Biochemist: The target is a GNAT family acetyltransferase from Alphaproteobacteria, possibly just one domain of it. Where does our nanobody sit?

Structural biologist: Across a surface of helices, strands and loops, which it reaches with all three CDRs. The structures and the changes in binding are all computed, not measured.

Biochemist: Here are the sequences, each numbered sequentially.

Target: MPEVMVLPELTATPIAGSDPALAEALAAAHLPTEDLADPGRYFFVFSDASGAICGFGGYELPGGHALIRSMVVPETARGRGLGSAILAALLDKVTAAGAREAWLFTKHAAPFFSHRGFRARARYEVPPPVLATKQASSVCPITAVVMSRPLPV

Starting nanobody: QVQLVESGGGLVQAGDSLTLSCAASGRTSGTYTMGWFRQHPGKEREFVASIRWTADKTYYADSVKGRFTISRDDVKNMVYLQMNSLKPEDTAVYYCAAQRLVPLRGGFDFIYYWGQGTQVTVSS

Substitutions are always in the nanobody. Its CDR3 residue Q99 lies against target A52 and I53 and hydrogen-bonds to the I53 backbone. Will Q99->T let it engage more strongly?

Structural biologist: No, about as strongly, by prediction, so we keep Q99. Threonine makes no lasting contact, suggesting that glutamine's contacts are dispensable.

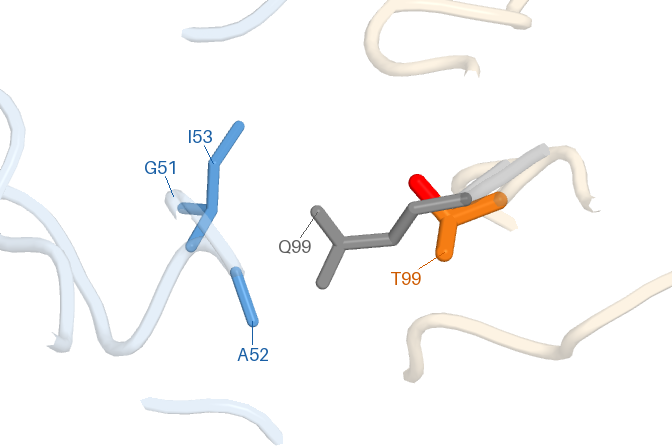
Q99->T beside target G51, A52 and I53, with the old side chain gray, the new one orange and target residues blue. In every panel, a dashed line is a polar contact in that particular model; the text follows the consensus of the predictions, so the two can differ.

Biochemist: In CDR1, Y32 rests on target P20 and A21 and hydrogen-bonds to E24. Is Y32->N worse than the running best?

Structural biologist: No, they're predicted to be comparable, and Y32 stays. Asparagine trades those contacts for one with target I53, which may compensate.

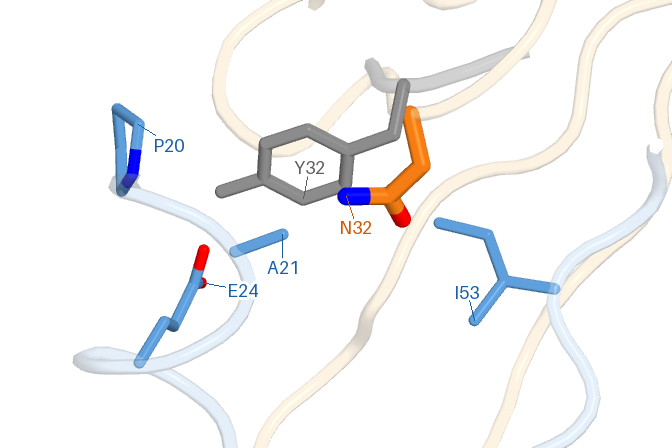
Y32->N with target P20, A21, E24 and I53.

Biochemist: F108 in CDR3 nestles among target A25, A28, V72, V73 and P74, with a backbone hydrogen bond to E75. Does F108->L damage binding?

Structural biologist: It does; predicted binding suffers, so F108 stays. Leucine keeps the backbone bond but packs only against target A28 and A29. It probably fills this hydrophobic patch less well than the ring.

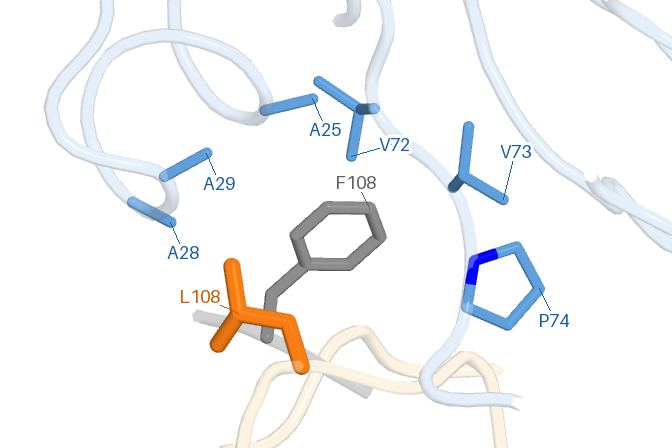
F108->L among target A25, A28, A29, V72, V73 and P74.

Biochemist: Next come S50->G, Y59->K, G107->Y and F108->P together. In CDR2, S50 hydrogen-bonds to the backbone of the target's own S50, and Y59 covers target S50 and G51. G107 and F108 make backbone bonds to target A28 and E75. Does this improve binding?

Structural biologist: No, predicted binding is far worse, and all four are dropped. No reliable pose emerges. Proline lacks a backbone NH and glycine's place may be cramped for tyrosine, but no substitution can be singled out.

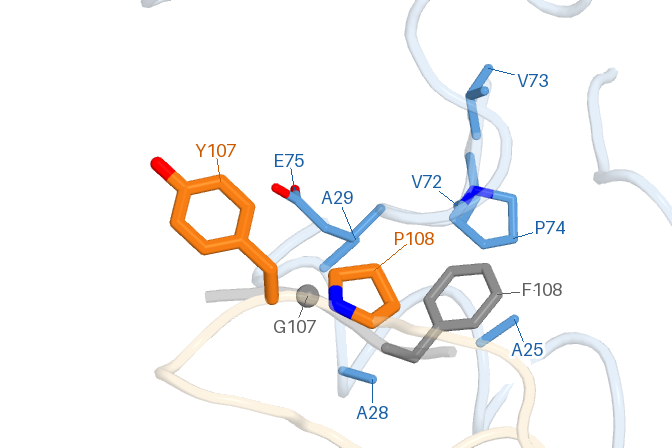
F108->P and G107->Y near target A25, A28, A29 and V72 through E75.

Biochemist: G30 in CDR1 only grazes target E24. Rank G30->R against the running best.

Structural biologist: The variant appears stronger in the prediction and becomes the running best. Arginine lies against E24, although Y32 loses its hydrogen bond there. Added contact and complementary charge may help, though no salt bridge shows.

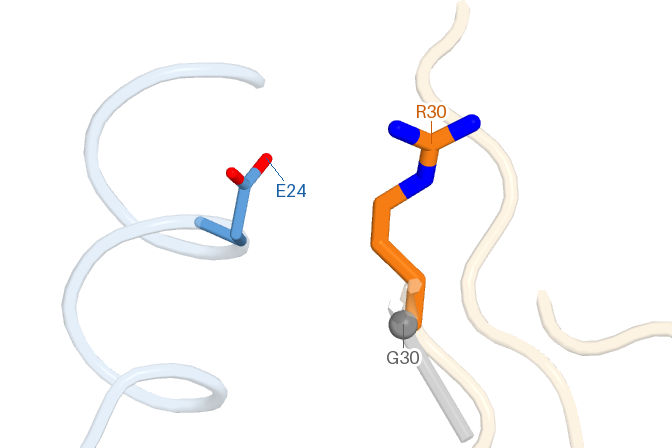
G30->R beside target E24.

Biochemist: Nearby, T33 just brushes target G51 and I53. Will T33->V strengthen engagement?

Structural biologist: Yes, it's predicted to bind more strongly, and we carry it forward. Valine packs against I53. Swapping a hydroxyl for a methyl at similar size likely suits that hydrophobic neighbor.

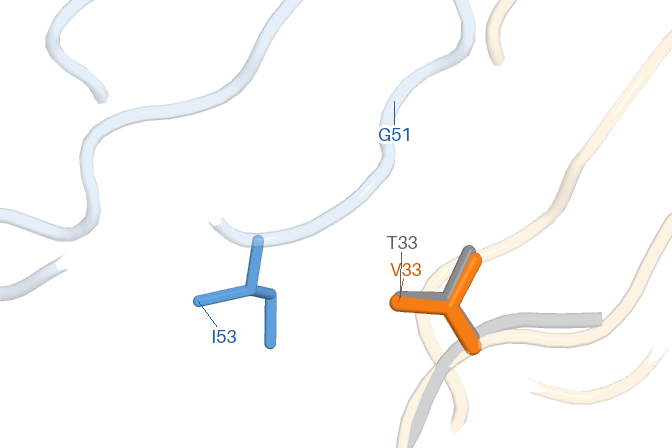
T33->V with target G51 and I53.

Biochemist: This round combines L101->I, G106->W, F108->M and Y112->L in CDR3. L101 touches target A25, F108 occupies its patch, G106 skims A28 through H30 and E75, and Y112 skims A52. Is the variant worse?

Structural biologist: Yes, far worse by prediction, so none is kept. I101 meets target E24 and A25, while W106 and L112 contact little or nothing. M108 retains part of the patch, and G107 loses its bond to target A28. Losing the ring may contribute, but the causes are entangled.

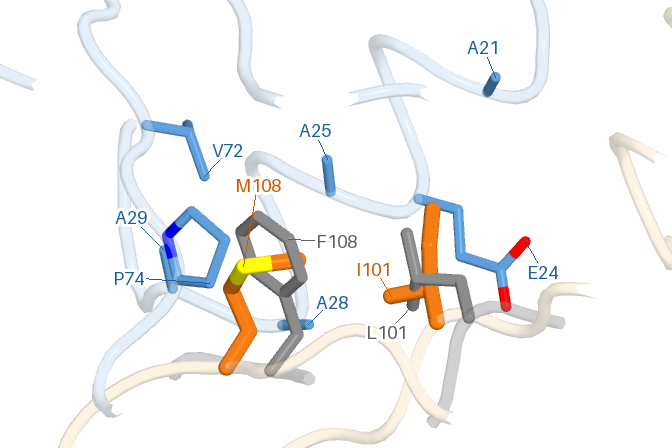
F108->M and L101->I near target A21, E24, A25, A28, V72 and P74.

Biochemist: F110, also in CDR3, sits against target I53 and P74. Is F110->N damaging?

Structural biologist: It is; modelled binding suffers greatly, and F110 stays. Asparagine hydrogen-bonds to the I53 backbone, and R30 gains a salt bridge with target E24. Apparently these polar gains cannot replace the ring's hydrophobic packing.

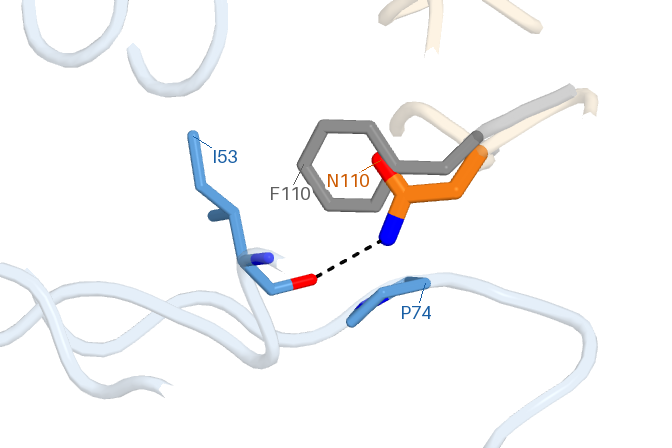
F110->N with target I53 and P74.

Biochemist: Back to V33, which leans on target I53. Does V33->I improve binding?

Structural biologist: No, it's predicted to make binding worse, so valine remains. Isoleucine also reaches target G51, but CDR2 loses contacts with V45 and D19. The extra carbon may nudge that loop aside.

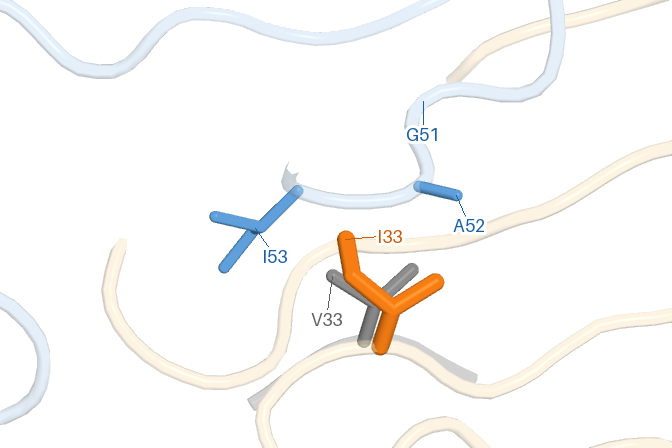
V33->I beside target G51, A52 and I53.

Biochemist: Now T31->I in CDR1, with R52->N, W53->Y and T54->V in CDR2. T31 and W53 have no stable contacts. R52 currently forms a salt bridge with target D19 and touches V45 and I53, while T54 hydrogen-bonds to D19 and touches P20. Which ranks higher, variant or running best?

Structural biologist: The variant is predicted to bind more strongly, and all four are carried forward. N52 hydrogen-bonds to target S47 and the G51 backbone, and still touches I53. V54 settles against I15, V45 and I53, and the nanobody's A55 meets T13. I31 and Y53 have no lasting contacts. Hydrophobic packing plausibly outweighs the lost D19 bonds, but the credit belongs to the set.

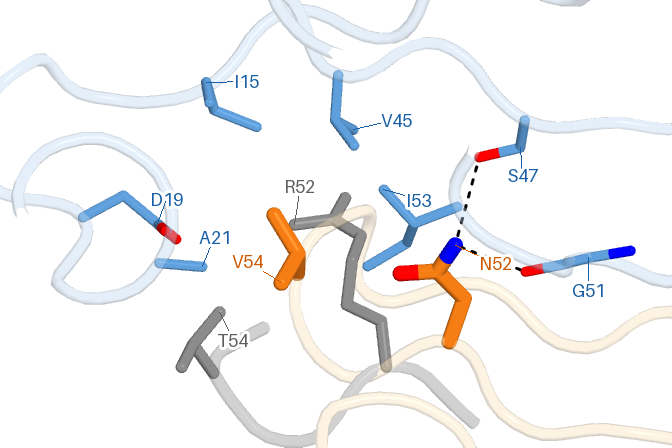
R52->N and T54->V with target I15, D19, V45, S47, G51 and I53.

Biochemist: With V54 against target I15, V45 and I53, will V54->F engage more strongly?

Structural biologist: No, far less strongly in the prediction, so we keep valine. The ring adds target D19 and A21 to those contacts, but N52 loses its bonds to S47 and G51, and A55 leaves T13. The bulk probably displaces the loop.

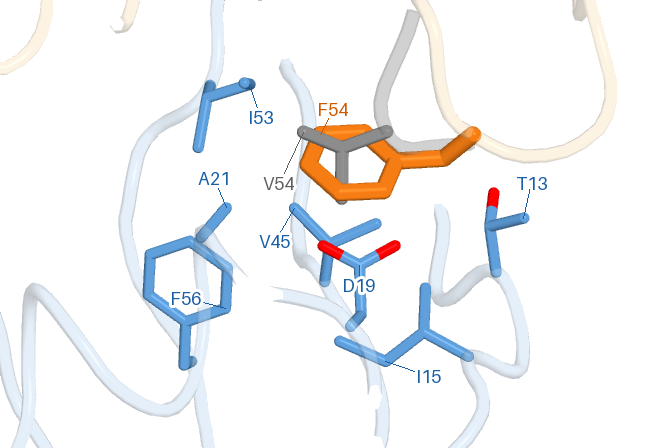
V54->F among target T13, I15, D19, A21, V45 and I53.

Biochemist: Take K57->I, L101->K, D109->N and F110->V together. K57 in CDR2 grazes target T13, and L101 now grazes A21, E24 and A25. D109 hydrogen-bonds to E75 and T76, and F110 covers I53 and P74. Is this worse than the running best?

Structural biologist: Yes, predicted binding is far worse, and the set is discarded. There is no dependable pose to read. Losing F110 is a suspect, given the asparagine result, but it isn't isolated here.

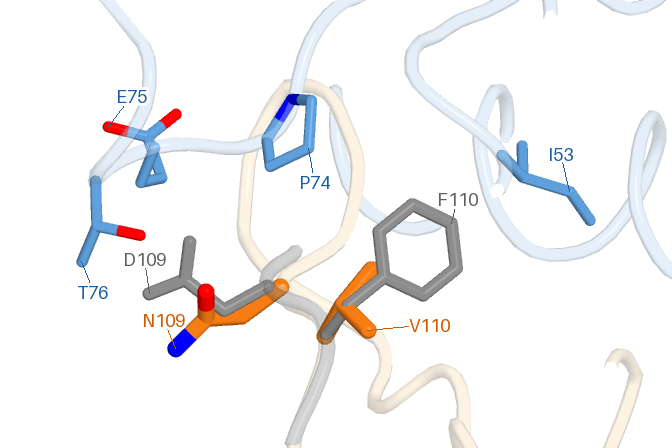
D109->N and F110->V laid onto the earlier design's pose, near target I53, P74, E75 and T76.

Biochemist: D109 in CDR3 lies along target E75 and T76, bonding to both backbones and the T76 side chain. Does D109->S alone damage binding?

Structural biologist: It doesn't; predicted binding is stable, and D109 stays. Serine retains just a hydrogen bond to T76, so the charge and fuller network seem unnecessary.

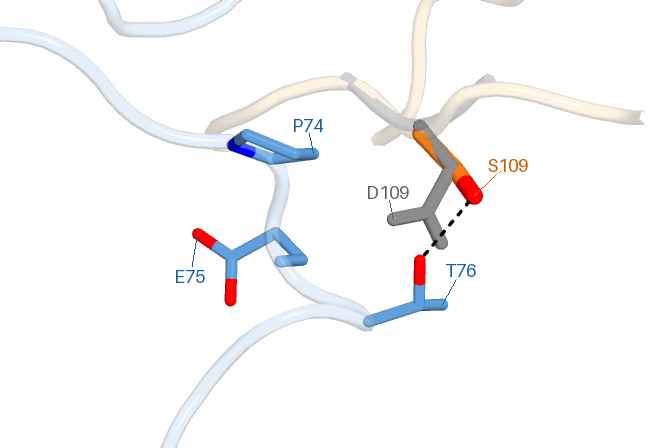
D109->S with target P74, E75 and T76.

Biochemist: Y59 in CDR2 still covers target S50 and G51. Does Y59->I improve binding?

Structural biologist: No, it's roughly neutral by prediction, and tyrosine remains. Isoleucine only skims the target loop from D48 to G51, suggesting that this ring contributes little.

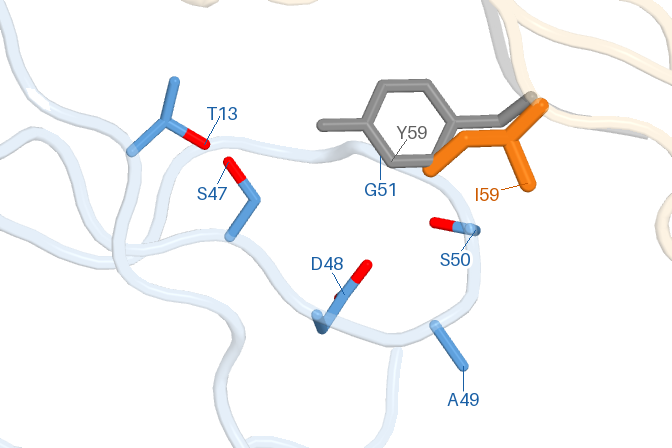
Y59->I near target S47, D48, A49, S50 and G51.

Biochemist: F108 now packs against target A25 and V72 through P74, with its backbone bonded to E75. How does F108->N rank?

Structural biologist: The running best is predicted to bind more strongly, so it stands. Asparagine keeps the E75 bond, touches A25 and V72, and hydrogen-bonds to the A25 backbone. Like leucine, it loses V73 and P74, again suggesting that the ring's coverage matters.

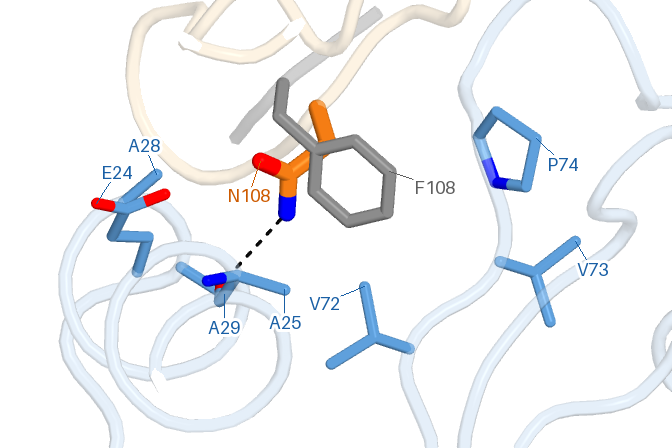
F108->N among target A25, A28, A29, V72, V73 and P74.

Biochemist: Which design is best overall?

Structural biologist: The one carrying G30->R, T31->I, T33->V, R52->N, W53->Y and T54->V. Its interface is confidently modelled, and its predicted binding is far better than the start's.

Final nanobody: QVQLVESGGGLVQAGDSLTLSCAASGRTSRIYVMGWFRQHPGKEREFVASINYVADKTYYADSVKGRFTISRDDVKNMVYLQMNSLKPEDTAVYYCAAQRLVPLRGGFDFIYYWGQGTQVTVSS

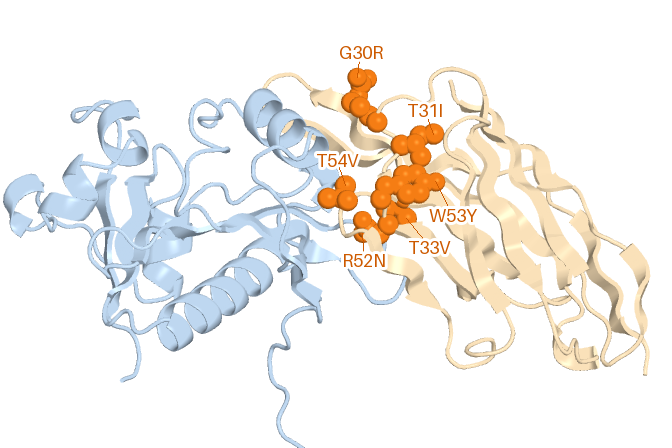
The whole final complex, with the target pale blue, the nanobody pale orange and the side chains that differ from the start as orange spheres.

Biochemist: So what does this target want from a binder?

Structural biologist: The predictions favor hydrophobic side chains of the right size. In CDR3, that means phenylalanine at 108, against target A25 and V72 through P74, and at 110, against I53 and P74. They favor valine at nanobody position 33, against target I53, and arginine at 30, beside E24. In CDR2, they favor V54 against target I15, V45 and I53, with N52 bonding to S47 and G51, though those arrived within a larger set. Nanobody positions 32, 59, 99 and 109 each tolerated the single substitution tried. Avoid enlarging the two valines or trading either phenylalanine for a smaller or polar residue, even when that adds a hydrogen bond.